Editing a minibinder against FliT

The target was the flagellar protein FliT from Methylicorpusculum.

Target sequence: MNAATLEQALDLTEQMLMLALQQEWEQLNQLEALQRETIQSFFNQGAVLTQNDQSLIIKINSLLDQVIALSEDQMHSLNDQMTQMKKGRAAAKAYGQGEP

Starting binder sequence: MEEEEAEEELREMRRRLLRLRKILRKALEEVLKLLEEEDEENEDKQEEFKEFAQKLLDLRSYLLIMFRDYIKAIKAFRKALGFDGDDDDDKKKK

Folding the sequences together gives this model.
């Protein structure tokens, strides 16, 4: 049985960041479950956290903050696009061409 | 009427996501503070850190699921408005 490591979790987290950059949110969510299980398995081993472990945890959290920042940007972009679509429909109706 | 209720639901989901993001950012700051206090040999501090890390993982999972659901809901709403949501992602290049 291979022991879960924080380096494995870091690798998964880097893959999550790539998926967020590609806007593949469903695949990211599936990968997050595996990353979370890896981290949970590491903590369940009961080992004392070394300085290297703490550095890895900080880096993992920093990358996840970037993933979440990208999700926030996507949310704002979709909301802005929806606002522009509603303005376009209103303008088209005003000219009479929007009556499909 | 149904469109206005769906739009309000999307706004509520967005507000919850933004609040969760603030909570996560603050929780990360607390993790960094715990590490700055230095004494990693203290068993009570180690257990406190592990419990806190676990709570962070739960919040991250919840937030990412909510983002997935939000994106699905906004794409469905855009499709109901008569727009093809696929053009918004990759179809432009096609």
């Amino acid at each position: 049985m291979n022991a879960a490591t924080l380096e494995q979790a870091l690798d998964l987290t880097e893959q999550m960041l790539m998926l967020a950059l590609q806007q593949e949110w469903e695949q990211l969510n599936q990968l997050e479950a595996l990353q979370r299980e890896t981290i949970q398995s590491f903590f369940n081993q009961g080992a004392v956290l070394t300085q290297n472990d703490q550095s890895l945890i900080i880096k993992i959290n920093s990358l996840l903050d970037q993933v979440i920042a990208l999700s926030e940007d996507q949310m704002h972009s979709l909301n802005d696009q929806m606002t522009q679509m509603k303005k376009g429909r209103a303008a088209a109706k005003a000219y009479g061409q929007g009556e499909p | 009427m149904e469109e206005e209720e769906a739009e309000e639901e999307l706004r509520e989901m967005r507000r919850r996501l933004l609040r969760l993001r603030k909570i996560l950012r603050k929780a990360l700051e607390e993790v960094l503070k715990l590490l700055e206090e230095e004494d990693e040999e203290n068993e009570d501090k180690q257990e406190e850190f592990k419990e806190f890390a676990q709570k962070l993982l739960d919040l991250r999972s919840y937030l990412l699921i909510m983002f997935r659901d939000y994106i699905k809901a906004i794409k469905a709403f855009r499709k109901a408005l008569g727009f093809d949501g696929d053009d918004d992602d990759d179809k432009k290049k096609k």

All structures were computer models, and the effects on binding were predicted from them rather than measured.

The first variant combined Q54A and R60K in the binder's second helix. Q54 had grazed target Q40, while R60 had hydrogen-bonded to target N61 and rested on L64. The predicted interaction benefited, and this became the running best. A54 lay against target F43, and K60 kept the hydrogen bond, met I68 and formed a salt bridge with D65, a plausible source of the gain.

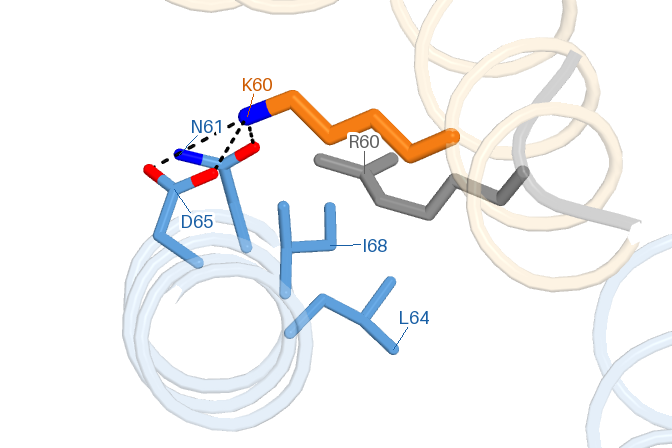
R60K near target N61, L64, D65 and I68, with the old side chain gray, the new one orange and target residues blue. Each close-up shows one of several predicted models, with close polar atoms joined by dashes; the text follows the consensus of the predictions, so the two can differ.

Next came S61N and F83V. Binder S61 had leaned on target R36, and F83, in the tail loop, on M85. The predicted effect was unfavorable, and both were dropped. Those contacts survived and N61 added a hydrogen bond to target Q35, so the contacts did not explain the loss.

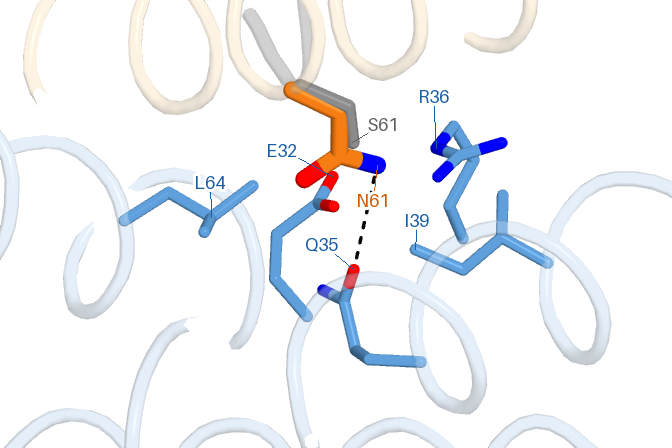
S61N beside target E32, Q35 and R36.

L17Y and Y70Q changed a residue on each binder helix. L17 had brushed target M75, while Y70 had covered it and hydrogen-bonded to N79. Relative to the running best, predicted binding was far weaker, and the pair was discarded. No reliable complex emerged. Losing the ring over M75 or crowding position 17 might have been responsible.

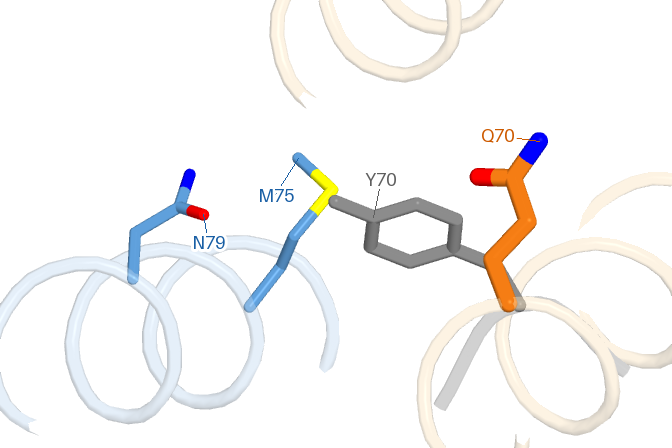
Y70Q near target M75 and N79.

K60R restored the binder's arginine in place of the lysine that touched target N61, D65 and I68. The effect was a large reduction in predicted binding, with no dependable placement on the target, so lysine stayed. Although arginine carries the same charge, the slimmer lysine perhaps fitted better in this background.

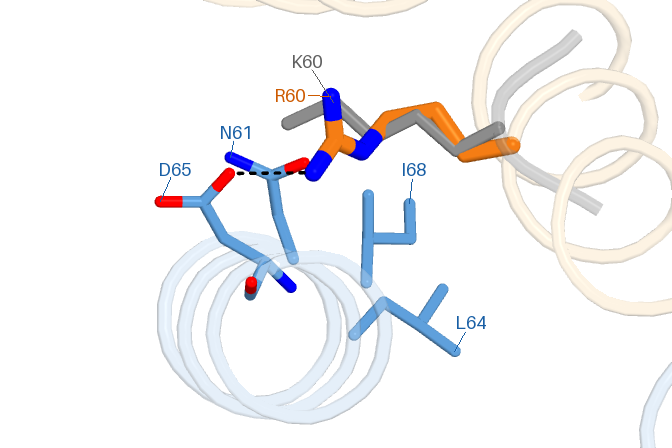
K60R among target N61, L64, D65 and I68.

E3R, L57S and I74V came together. Binder E3 had formed a salt bridge with target R89, L57 had contacted I39 and N61, and I74 had touched L78 and M82. This binder was predicted to grip far worse and was set aside. Its position on the target was uncertain. The charge reversal and either loss of hydrophobic bulk were all possible causes.

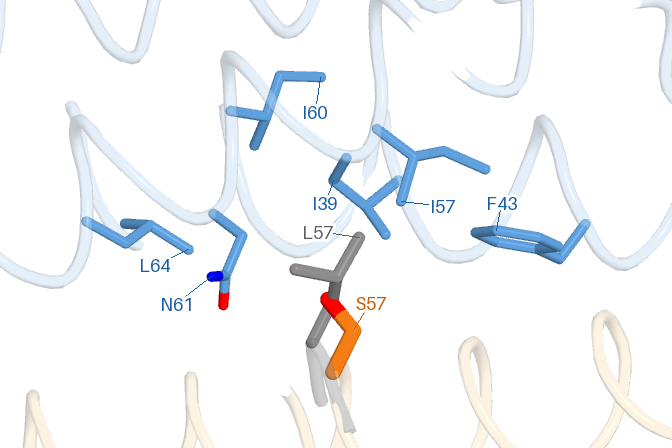
L57S, with the variant laid onto the earlier design's pose, near target I39, F43 and N61.

I71F enlarged a second-helix residue that sat against target Q74 and L78. The variant came out better in predicted binding and became the running best. The ring kept both neighbors and also reached target W25, S71 and M75, apparently filling a largely hydrophobic hollow that isoleucine had only partly occupied.

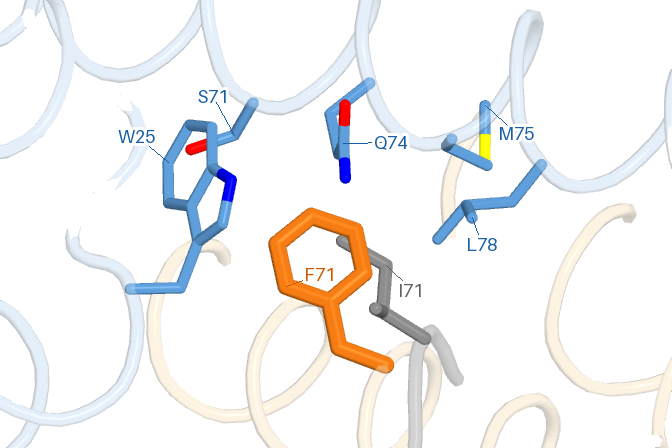
I71F among target W25, S71, Q74, M75 and L78.

F77W and L81A lay near that helix's end, where F77 had touched target M82 and L81 had skimmed R89. The modelled interaction benefited, and both were carried forward. W77 spread across target M82, M85 and K86, while A81's backbone hydrogen-bonded to R89. The broader ring and the smaller neighbor could each have helped.

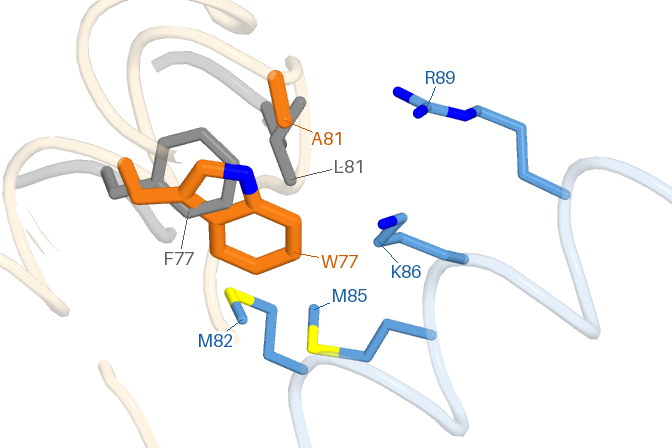
F77W and L81A beside target M82, M85, K86 and R89.

The next variant carried R21H, A54F and F67H. Binder R21 had touched target I68 and paired with E72, A54 had met F43, and F67 had covered S71, E72 and M75. The computed effect was unfavorable, and none was kept. H21 traded the salt bridge for a hydrogen bond and left I68, while H67 lost E72. These losses may have outweighed F54's added contacts with target I39 and Q40.

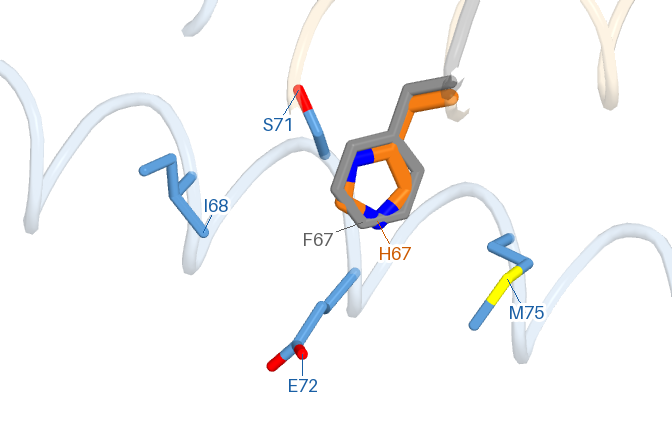
F67H near target S71, E72 and M75.

Q46L, R68F and R78K all lay on the binder's second helix. Q46 had lightly touched target V48, L49 and Q54, R68 had rested on N29, and R78 had grazed Q81 and M85. Predicted binding was neither stronger nor weaker, so the running best stood. F68 extended to target L28 and E32, and K78 hydrogen-bonded to Q81, but lost hydrogen bonds to target G46 and Q40 possibly offset this.

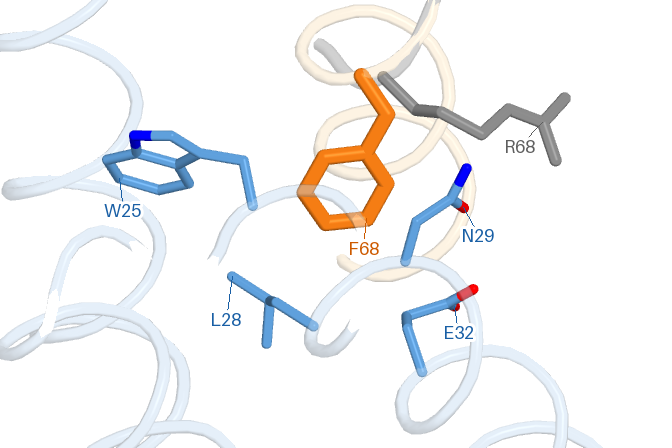
R68F near target L28, N29 and E32.

E8K reversed a first-helix charge that had no lasting contact with the target. Its predicted effect was neutral, and it was not adopted. The lysine found no steady partner either, which probably explained the indifference.

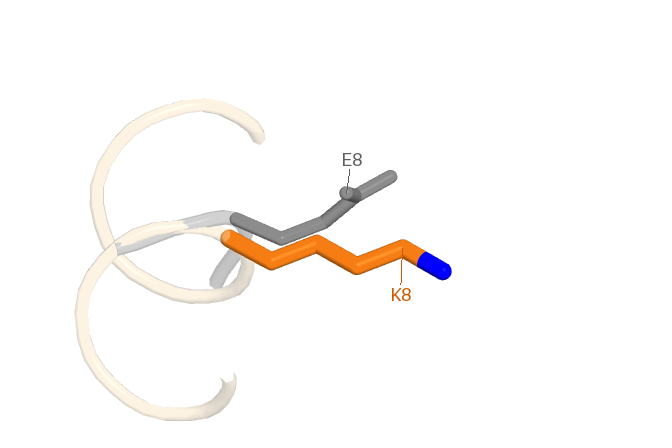
E8K, with no target residue close enough to draw.

A81H replaced the binder alanine whose backbone hydrogen-bonded to target R89. The binder was expected to grip worse, so alanine stayed. Histidine only brushed R89 and the bond disappeared. Leucine had lacked it in the preceding background too, suggesting that a small side chain eased the backbone's approach.

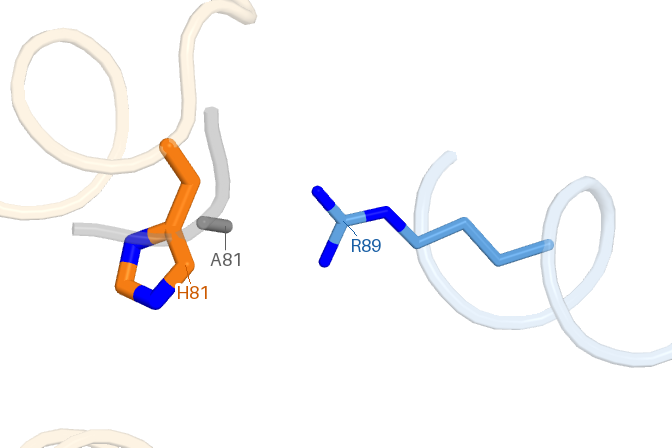
A81H beside target R89.

L28H and R78Y followed. Binder L28, on the first helix, had contacted target N61, and R78 had skimmed Q81 and M85. The variant was predicted to be equivalent to the running best and was left behind. Y78 hydrogen-bonded to target Q81 and lay on M82 and M85, but binder W77 lost M85 and H28 merely grazed target D65. Gains and losses may have cancelled.

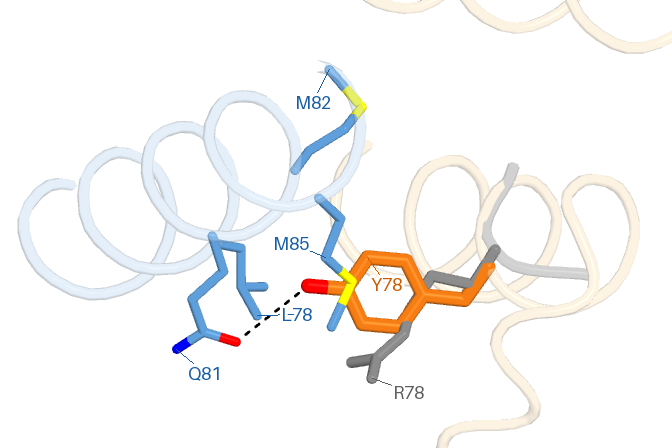
R78Y near target Q81, M82 and M85.

S61Q, L63I and R68F altered the middle of the second helix. Binder S61 had hydrogen-bonded to target E32 and touched R36, L63 had met I68, and R68 had met N29. The predicted interaction was essentially unaffected, and the edits were not retained. Q61 switched its hydrogen bond to target Q35 and F68 again added L28 and E32, but I63's looser contact with I68 perhaps erased any gain.

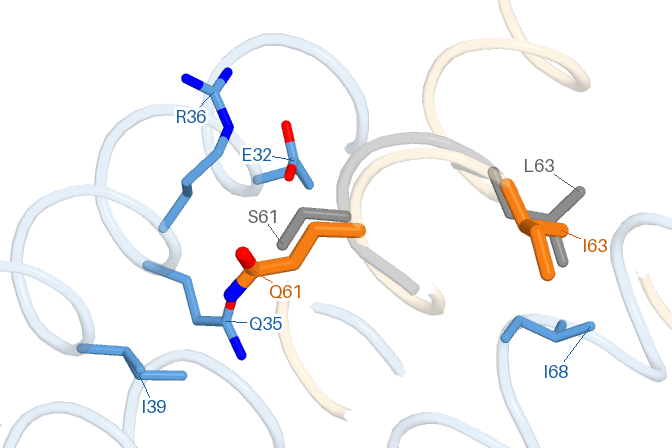
S61Q and L63I near target E32, Q35, R36 and I68.

L10F enlarged a first-helix residue at the edge of target M82. The modelled effect was unfavorable, and leucine stayed. F10 settled against M82, but binder W77 lost target M85, so the new ring may have disturbed the tryptophan's fit.

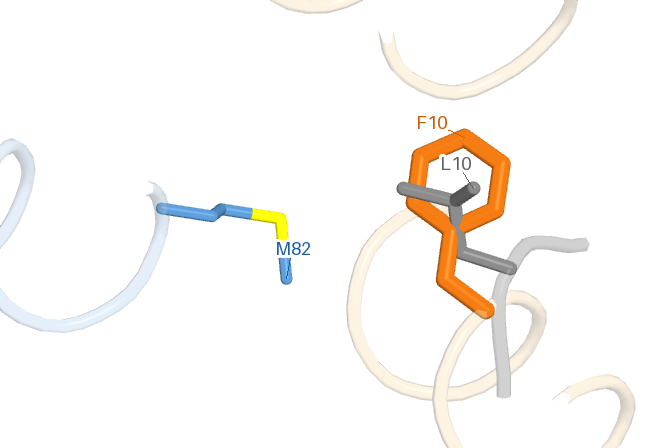
L10F beside target M82.

E3W and L10Y replaced the binder glutamate paired with target R89 and the leucine grazing M82. Predicted binding was far weaker than for the running best, and both were rejected. The salt bridge vanished, neither ring made firm contact, and binder R11 sat near the like-charged target K86. W77 again lost M85. Poorer electrostatics probably added to poorer packing.

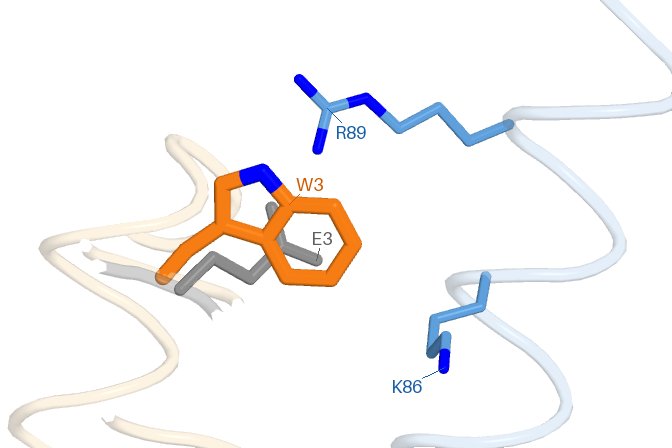
E3W near target K86 and R89.

A53L lengthened a second-helix residue that had only just reached target F43 and I57. The effect on computed binding was neutral, and alanine remained. L53 pressed on F43, but binder F49 lost target L49 and I57, so one contact seemed to come at the expense of others.

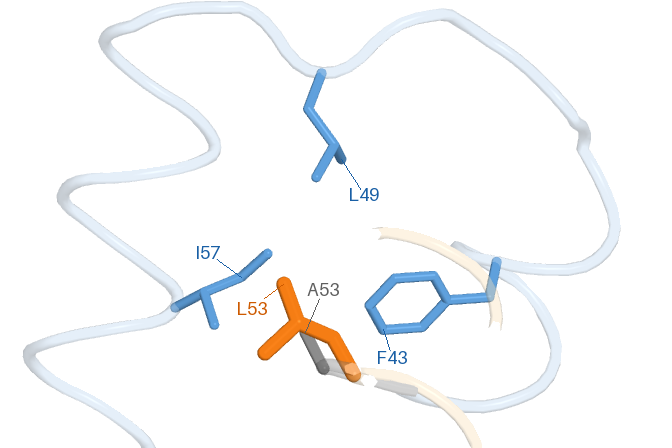
A53L near target F43, L49 and I57.

L57M changed the binder leucine lying against target I39, F43 and N61. This binder was predicted to grip about the same, and leucine was kept. Methionine held those contacts and added target I57 and I60, suggesting that either hydrophobic side chain served this patch adequately.

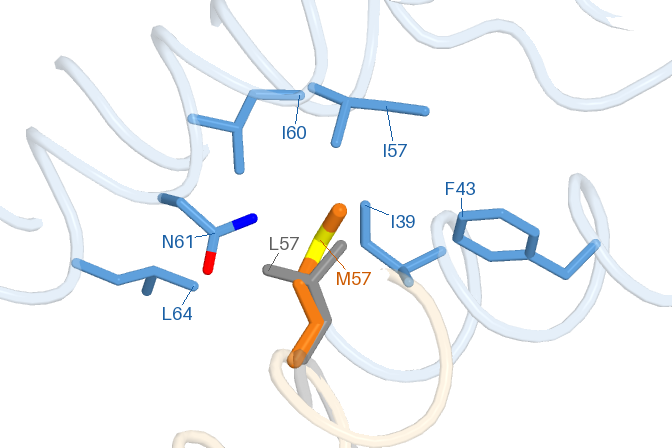
L57M among target I39, F43, I57, I60 and N61.

K92H and K93M sat in the binder's tail, where neither lysine had a persistent target contact. Predicted binding was equivalent, and the running best stood. The replacements made no stable contacts either, as expected for a tail that was probably mobile.

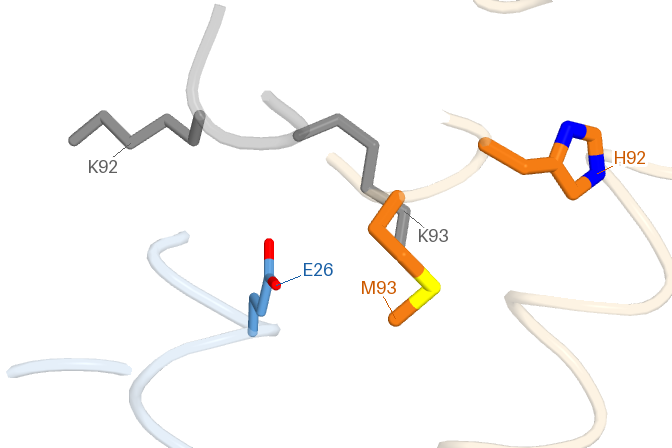
K92H and K93M, with the old binder laid onto the new pose, near target E26.

Q46L, F67L and R68F were then combined. Binder Q46 had skimmed target V48, L49 and Q54, F67 had covered S71, E72 and M75, and R68 had touched N29. The predicted interaction benefited, and all three were kept. L46 nestled against target T50, Q51 and Q54, L67 retained the phenylalanine's partners, and F68 spanned L28, N29 and E32. Q46L and R68F had been neutral alongside R78K, so the smaller L67 may have helped them settle, though no variant isolated it.

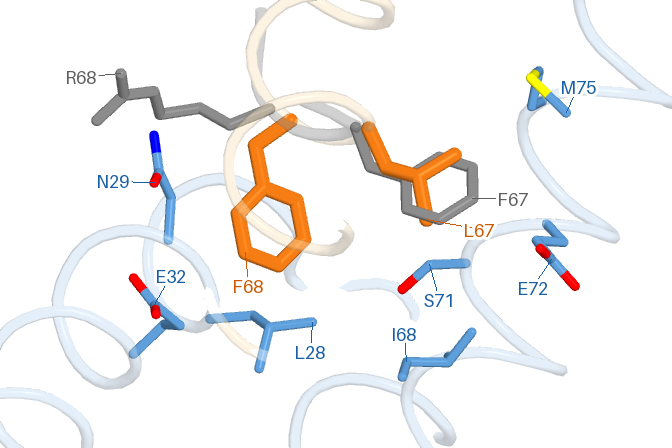
F67L and R68F near target L28, N29, E32, S71, E72 and M75.

That variant was the best overall, with a confidently modelled interface and far better predicted binding than the start. It carried Q46L, Q54A, R60K, F67L, R68F, I71F, F77W and L81A.

Final binder sequence: MEEEEAEEELREMRRRLLRLRKILRKALEEVLKLLEEEDEENEDKLEEFKEFAAKLLDLKSYLLIMLFDYFKAIKAWRKAAGFDGDDDDDKKKK

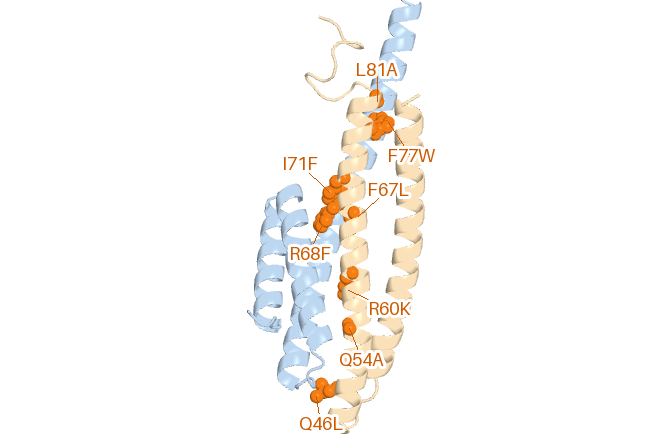
The final complex, with the target pale blue, the binder pale orange and side chains changed from the start as orange spheres.

Against FliT, the predictions favored a long, largely hydrophobic face on the binder's second helix. The clearest single-edit evidence supported phenylalanine at binder position 71, between target W25 and L78, lysine at 60 beside target N61 and D65, and a small residue at 81 near target R89. Leucine or methionine suited binder position 57, against target I39 and F43. With credit shared among combined edits, the models also favored binder W77 over target M82 and M85, along with L46, A54, L67 and F68.

The predictions further favored keeping binder Y70 on target M75 and N79, and the salt bridges from binder E3 and R21 to target R89 and E72, although these were changed only alongside other edits. They argued against arginine at binder position 60, histidine at 81 and aromatic rings at 10. Edits away from the interface made no predicted difference, and added contacts tended not to help when neighboring ones were lost.